The starting design is an antibody Fv that sits across two stretches of its target, a bacterial transcriptional regulator of the Rrf2 family. All structures described here are models, and every effect on binding is an estimate that no experiment has tested.

Target sequence: MGYSLSMSKSLLVLMFIGDKIRQGQFEFVPARSIAQALGIAPATLTKLLNSMRNAHLIESREGAKGGIRLARAADGISLLDVLHAVEHDGPLFRQDWEVPLNLSKPTIGQRAVNTALQACEEELKQALASRNLSDLLQALD

Starting design: VH: QVQLVQSGAEVAKPGTSVKLSCKASGYTFTAKSLQWVKQRPGQGLEWIGTIALALDYTGYAQKFQGKATLTADKSSKTVYMHLSSLASEDSAVYYCARFTRDPKEQKDYWGQGTSVTVSS VL: DIVMTQSHLSMSTSLGDPVSITCKASQDIQNQLAWYQQKPGQSPRRLIYSASNRAIGVPDRFTGSGAGTDFTFTISSVQAEDLAVYYCQQYYDRPRTFGGGTKLEIK

The predicted pose of the binder on its target:
């Protein structure tokens, strides 16, 4: 199972929030404004916002002037932080094998494949960690 | 201390191309986008496009799609704009600039401009 | 594209007098408007951002007001060094677009 659309949608949500706040249009961005501007179903947006709130990427305020803002500076939110907030914690590359025999030992081949895929996944995660929300907001300047 | 220094004036024949440069200094080159603006004599300013250097993302006004191409060389801290298929309406002064949507940014910065003259 | 309209191509005024330059957007741009000054032979300089905020180093005589579609730039007491073309620019949506400019002439 690869990564879902949750990552892309969450990054767009964060970009909208960050851009509107840095411009001074809102202190807290209403959830309805986010859903309306991005064309995201309200239920989907609620799920994404809950995940990012639980990961301390955003914070909410209740009431008539309430809404969403970033919990950290934009350069303090890595793409990896967003991945961890909105995707499952499992490895990207699932390995659907059972160790067949007496099987406390994976084969040499299974170990080589696992090592190779873990190394690729680590490189991907390092690339995500090296980029942040501020880099994405640069495209909107 | 931030400076954007542009290449010198260009004279070119119709149908040819030209490559303008903009060298940035005084800040972390990949931390800010650079953008280009056209000014024809007696006419206003037109936004051409942007290059977001952290992502190598480029975006263009529709009018300039296919006309202008933005690239960068991070080692020399230089952005380039290639203008293709030159015509008389491409005769203008071209500015590189650093715009921001962050009100905490205290000012934007402009290069000195590069004059392009297309003559037959 | 959002069209920015400055209805006056030029304005003539006397030193010490106030002057106001208007700019109209073809759609609601909230406060996402800047004012630029371009003196002869120079690059543009941003004077005002977010419709009403002065950039650093911009004298108090320069002010901006408005929101939505109608914006005004005012020089409270024109100085000789204010001879320039003044442009509004919206940055609400891509592409950024500029007004046609208003040339300030001093009698």
């Amino acid at each position: 199972m690869g990564y879902s659309l949750s990552m892309s949608k969450s990054l767009l949500v964060l970009m909208f929030i960050g851009d509107k706040i840095r411009q001074g249009q809102f202190e807290f961005v209403p959830a309805r404004s986010i859903a309306q501007a991005l064309g995201i179903a309200p239920a989907t947006l609620t799920k994404l916002l809950n995940s990012m709130r639980n990961a301390h990427l955003i914070e909410s305020r209740e009431g008539a002037k309430g809404g969403i803002r970033l919990a950290r500076a934009a350069d303090g939110i890595s793409l990896l932080d967003v991945l961890h907030a909105v995707e499952h914690d499992g490895p990207l590359f699932r390995q659907d094998w059972e160790v067949p025999l007496n099987l406390s030992k994976p084969t040499i081949g299974q170990r080589a494949v696992n090592t190779a895929l873990q190394a690729c996944e680590e490189e991907l995660k390092q690339a995500l960690a090296s980029r942040n929300l501020s880099d994405l907001l640069q495209a909107l300047d | 201390q931030v400076q954007l220094v542009q290449s010198g004036a260009e004279v070119a024949k119709p149908g040819t191309s030209v490559k303008l440069s903009c060298k940035a200094s005084g800040y972390t080159f990949t931390a800010k986008s650079l953008q280009w603006v056209k000014q024809r004599p007696g006419q206003g300013l037109e936004w051409i496009g942007t290059i977001a250097l952290a992502l190598d993302y480029t975006g263009y006004a529709q009018k300039f799609q296919g006309k202008a191409t933005l690239t960068a060389d991070k080692s020399s801290k230089t952005v380039y704009m290639h203008l293709s298929s030159l015509a008389s309406e491409d005769s203008a002064v071209y500015y590189c600039a650093r715009f921001t949507r962050d009100p905490k940014e205290q000012k934007d910065y402009w290069g000195q401009g590069t004059s392009v003259t297309v003559s037959s | 594209d959002i069209v920015m309209t400055q209805s006056h191509l030029s304005m003539s005024t006397s030193l010490g007098d106030p002057v106001s330059i208007t700019c109209k957007a073809s759609q609601d741009i909230q406060n996402q408007l800047a004012w630029y000054q371009q003196k002869p032979g120079q690059s543009p300089r941003r004077l005002i951002y977010s419709a009403s905020n002065r950039a650093i180093g911009v004298p108090d005589r320069f002010t901006g007001s408005g929101a939505g579609t109608d914006f005004t730039f005012t020089i409270s007491s024109v100085q000789a060094e204010d001879l320039a073309v003044y442009y509004c620019q919206q940055y609400y949506d891509r592409p950024r677009t500029f007004g046609g400019g208003t040339k300030l002439e001093i009698k």

Antibody residues carry H: or L: for the heavy or light chain, and residues without a prefix belong to the target. Numbering runs sequentially along each chain and follows no antibody scheme.

One stretch is the end of the target sequence. There Q138 hydrogen-bonds to the backbones of H:T30, H:A31, H:L53 and H:A54, while CDR-H2 side chains rest against the surrounding helix and H:Q35 reaches the backbone of D141. The other stretch runs from D19 to Q25 and meets H:P103, L:Q30 and L:Q32. H:R101 touches both, forming a salt bridge with D19 and a hydrogen bond to the backbone of L140, while lying near the positive K20 and R22. Each new design is made from, and compared with, the best one so far, called the parent sequence.

What happens when L:R94H puts a histidine in CDR-L3? Predicted binding is stronger, and the substitution is kept. The arginine hydrogen-bonds to the backbones of A139 and D141, whereas the histidine bonds to those of L140 and D141 and also lies against L140. H:R101 adjusts too, giving up its packing against Q23 but gaining contact with L140 and a hydrogen bond from its own backbone to D141. A compact ring may fit the target's tail more closely than a long, flexible side chain.

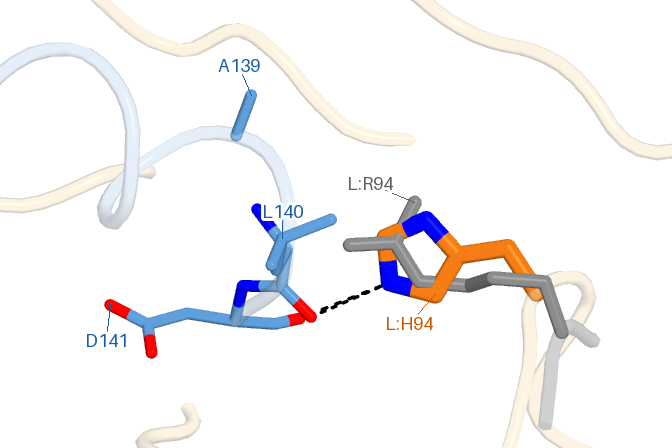
L:R94H is shown with target A139, L140 and D141, with the old side chain gray, the new one orange and target residues blue. These views use one predicted model apiece and draw its polar contacts as dashes; only those that persist from model to model count as bonds in the text.

How does H:A54Q, a longer and polar side chain in CDR-H2, compare? It is about level with the parent sequence in silico and is not adopted. Both residues touch D135. The glutamine adds a hydrogen bond to the backbone of S130, but the bond from its own backbone to Q138 disappears, as does the contact between H:A52 and A139. The gain and the losses plausibly cancel.

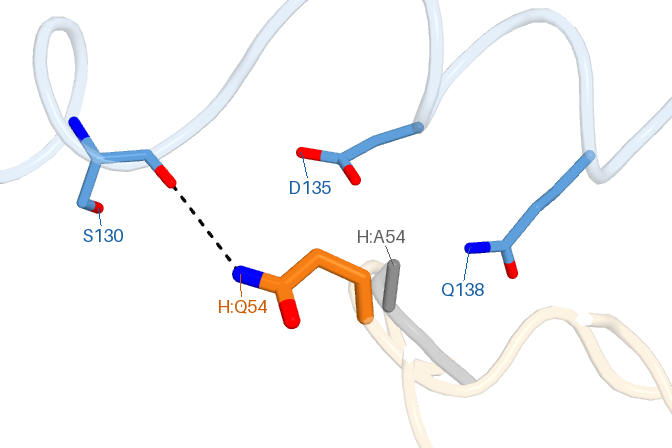
H:A54Q is shown beside target S130, D135 and Q138.

What does exchanging an aromatic ring for a branched side chain do in L:Y92I? Predicted affinity is essentially unchanged, so the tyrosine stays. Neither residue makes a lasting contact with the target from this CDR-L3 position, which probably explains the indifference.

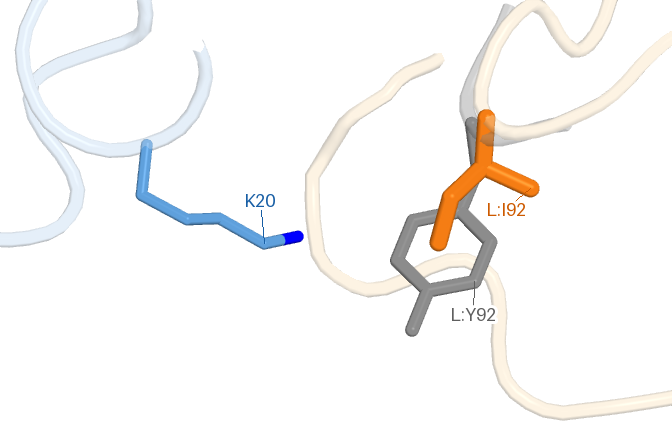
L:Y92I is shown with target K20.

How does H:A52V+L:Q30E, which alters CDR-H2 and CDR-L1 together, fare? This design outperforms the parent sequence in silico, and both substitutions are carried forward. The glutamine at L:30 only grazes K20 and Q25 in the parent sequence, while the glutamate forms a salt bridge with K20. The valine covers Q138 and A139 as the alanine does, but has more nonpolar surface to offer. Around it, Q138 gains a hydrogen bond with the backbone of H:S33 and loses those with H:L53 and H:A54. The charge pair, a snugger fit or both could be responsible, since neither substitution is tested alone.

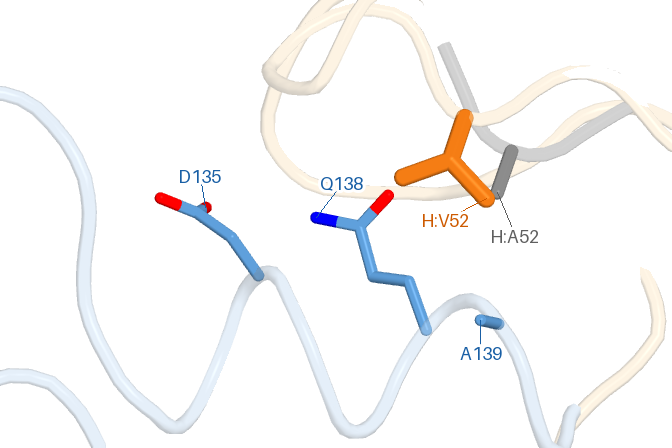
H:A52V is shown with target D135, Q138 and A139.

What follows when H:R101Q makes a charged CDR-H3 residue neutral? The substitution is expected to reduce affinity and is dropped. In the parent sequence, the arginine pairs with D19, lies against L140 and D141, and uses its backbone to bond to Q23 and D141. The glutamine touches R22 and bonds to the backbone of L140, but cannot form the salt bridge. The light chain gains contacts with Q23 and Q25, although L:Q32 loses its bond to Q23. Pairing with D19 seems to be worth more than relief from the like charge of R22.

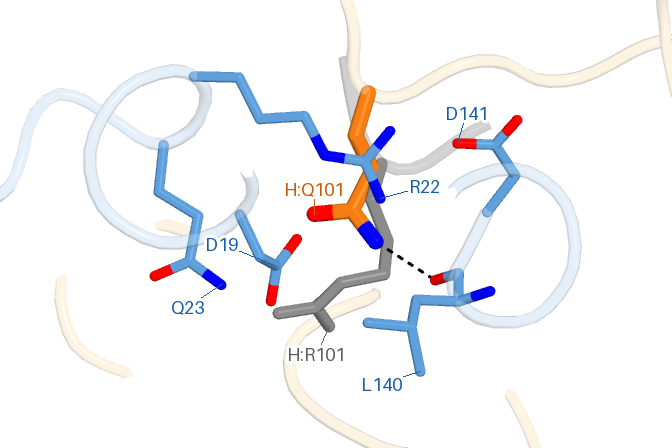
H:R101Q is shown among target D19, R22, Q23, L140 and D141.

And what of two aromatic residues in that loop, H:R101F+H:D102Y? Predicted binding is far weaker, and the parent sequence stands. The phenylalanine finds no stable partner, while the tyrosine leans on R22, which the aspartate only brushes. L:R96 gains a bond to the backbone of L140, but the bond from H:Q35 to D141, the contact of H:P103 with R22 and the salt bridge from L:E30 to K20 all vanish. The disruption reaches both stretches of the site and cannot be apportioned between the two substitutions.

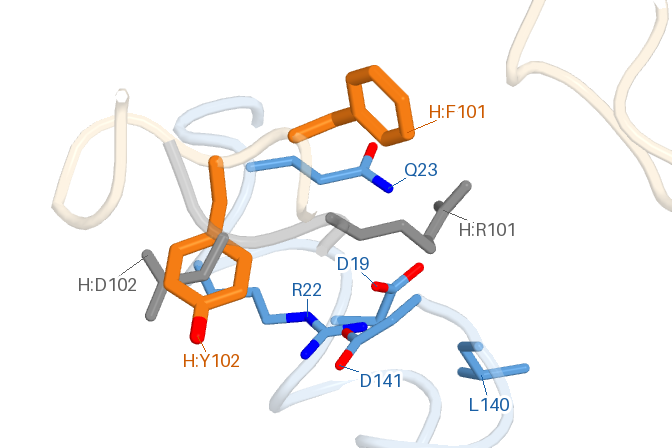
H:R101F+H:D102Y is shown with target D19, R22, Q23, L140 and D141.

What is the effect of reversing a charge further along CDR-H3 with H:K107E? The design is comparable to the parent sequence by the score, and the lysine remains. Neither side chain engages the target steadily, so the charge here probably lies too far away to count.

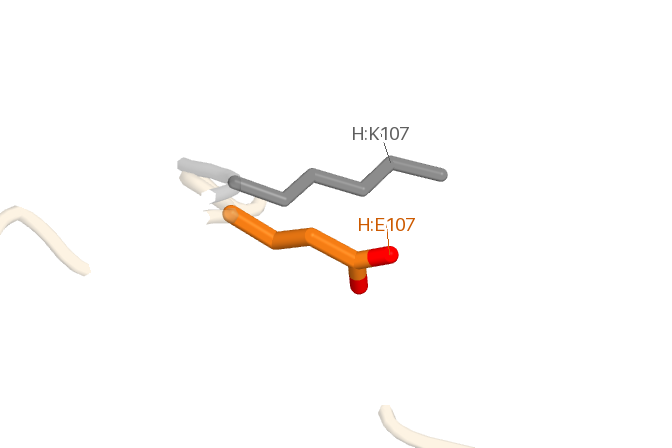
H:K107E is shown with no target residue near enough to draw.

Where does H:S33E+H:R101L, with an acid in CDR-H1 and a nonpolar residue in CDR-H3, leave the design? It underperforms by a wide margin in silico and is discarded. The modeling gives no reliable placement on the target, so there are no new contacts to interpret. Leucine cannot replace the arginine's salt bridge with D19, and glutamate might crowd the spot where the serine's backbone bonds to Q138, but both explanations are conjecture.

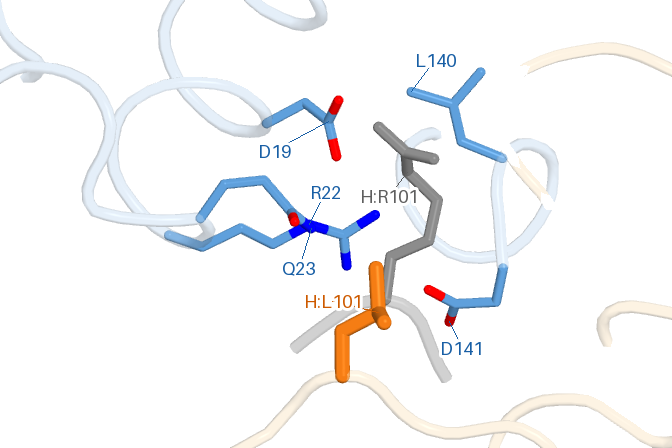
H:R101L is shown with target D19, R22, Q23, L140 and D141, with the variant laid onto the pose of the parent sequence.

What difference does one more carbon make in H:V52L? The design is inferior by the score, so the valine is retained. Leucine touches the same residues, Q138 and A139, and the contacts alone do not explain the result. One possibility is that the space against this helix suits a short side chain better than a longer one.

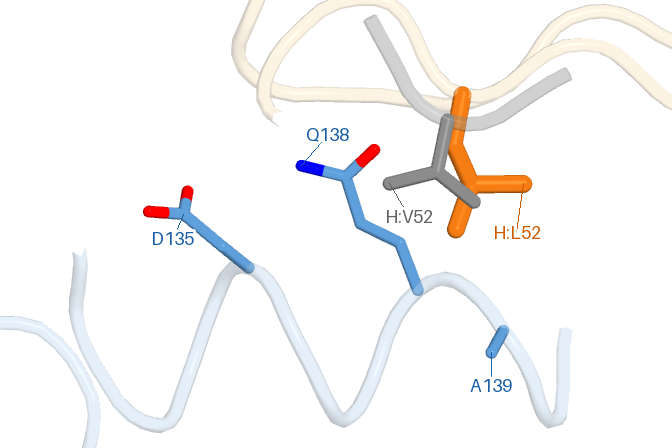
H:V52L is shown beside target D135, Q138 and A139.

How does a short amide serve in CDR-H3, as in H:R101N? Affinity is expected to fall, and the substitution is set aside. The asparagine still holds the target's tail, bonding to the backbone of L140 and both touching and bonding to D141. Missing are the salt bridge with D19 and the backbone bond to Q23. As with glutamine, neutral polar contacts appear unable to make up for the charge pair.

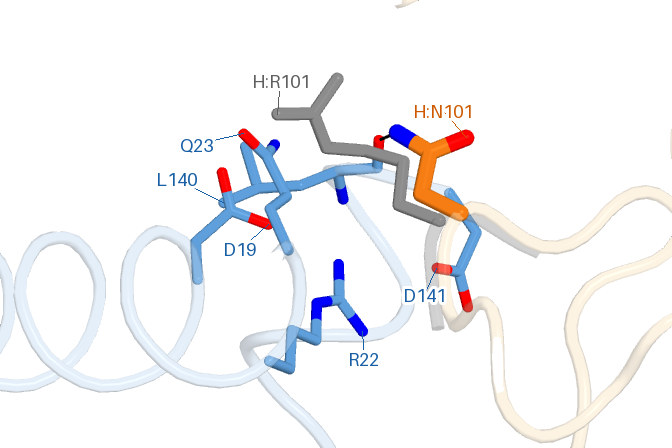
H:R101N is shown among target D19, R22, Q23, L140 and D141.

What comes of H:L55G, which places a glycine in CDR-H2? Weaker binding is predicted, and the leucine stays. It lies across R131, D135 and L136, whereas glycine makes no persistent contact. The likely cost is lost packing, since even charged residues have carbon atoms that a leucine can cover. Glycine may also loosen the loop.

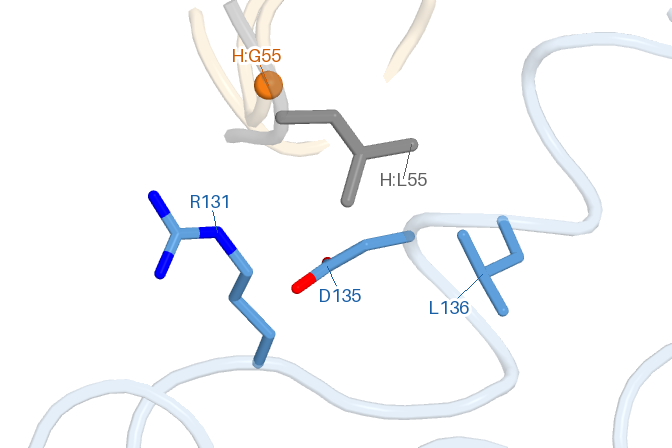
H:L55G is shown with target R131, D135 and L136.

What if one basic residue replaces another, in H:R101K? Predicted binding is about the same, and the parent sequence keeps its arginine. The lysine preserves the salt bridge with D19 and touches R22 despite their like charges, but lacks the arginine's contacts with Q23, L140 and D141. Set beside the neutral replacements, this suggests that a positive charge able to reach D19 is the main requirement here.

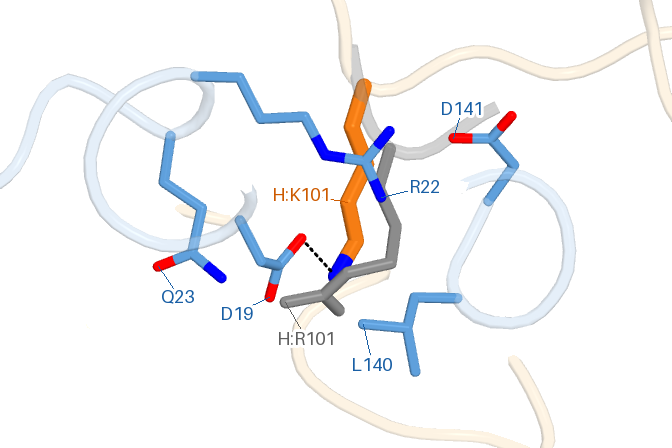
H:R101K is shown with target D19, R22, Q23, L140 and D141.

How do CDR-H2 and CDR-H3 respond to H:Y57T+H:T100L? The pair underperforms in silico, and neither substitution is kept. The tyrosine rests on A139 and the original threonine at H:100 skims D141, but neither replacement keeps a regular contact. H:R101 picks up some packing against R22. Losing the ring over A139 is a plausible cause, though the change at H:100 may contribute.

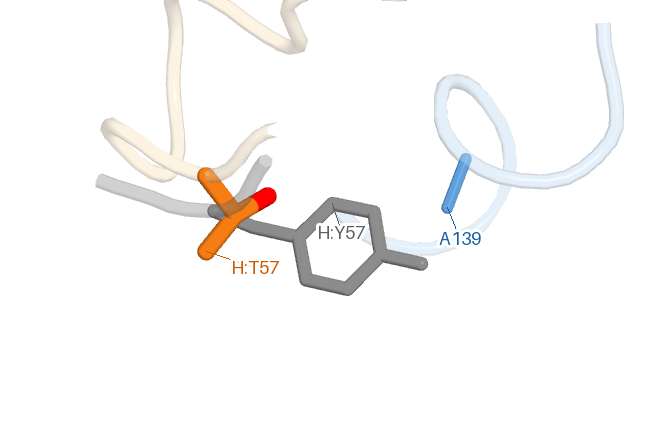
H:Y57T is shown beside target A139.

What results when H:P103V exchanges the proline in CDR-H3 for valine? The substitution is expected to enhance affinity and joins the parent sequence. The proline sits against R22 and Q23. The valine keeps the contact with Q23 and forms a hydrogen bond between its own backbone and that of R22, while H:R101 loses its backbone bond to Q23. Proline has no amide hydrogen to donate and restricts the shape of a loop, so the benefit may come more from freeing the backbone than from the valine side chain.

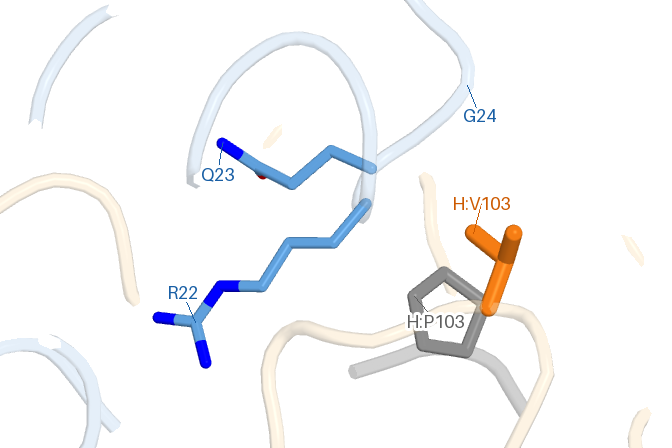
H:P103V is shown with target R22, Q23 and G24.

The best design overall is therefore H:A52V+H:P103V+L:Q30E+L:R94H. Its predicted binding is far stronger than that of the starting design, and its interface is modeled with confidence.

Final design: VH: QVQLVQSGAEVAKPGTSVKLSCKASGYTFTAKSLQWVKQRPGQGLEWIGTIVLALDYTGYAQKFQGKATLTADKSSKTVYMHLSSLASEDSAVYYCARFTRDVKEQKDYWGQGTSVTVSS VL: DIVMTQSHLSMSTSLGDPVSITCKASQDIENQLAWYQQKPGQSPRRLIYSASNRAIGVPDRFTGSGAGTDFTFTISSVQAEDLAVYYCQQYYDHPRTFGGGTKLEIK

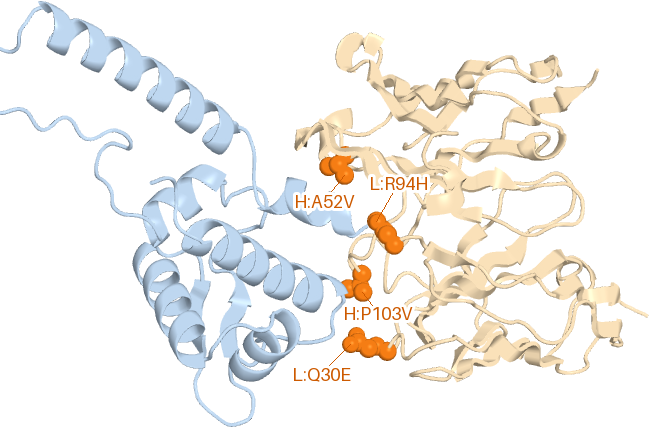
The whole final complex is shown with the target pale blue, the antibody pale orange and the side chains that differ from the start as orange spheres.

Along the stretch from D19 to Q23, the predictions favor complementary charges and an available backbone. H:101 needs a long, positive side chain for D19, with arginine and lysine about equally suitable. Valine at H:103 allows a backbone bond to R22, and L:Q32 bonds to Q23. Glutamate at L:30 pairs with K20, although its benefit is seen only together with valine at H:52.

At the target's far end, the predictions favor close packing on the helix and hydrogen bonds to the tail. That means a compact valine at H:52, leucine at H:55 and probably tyrosine at H:57, with the CDR-H1 backbone holding Q138. Histidine is preferred to arginine at L:94, where it joins H:Q35 and L:R96 in bonding to the backbone of D141. The models argue against a neutral residue at H:101, leucine at H:52 and glycine at H:55, and they show no gain from the substitutions tried at H:54, H:107 and L:92.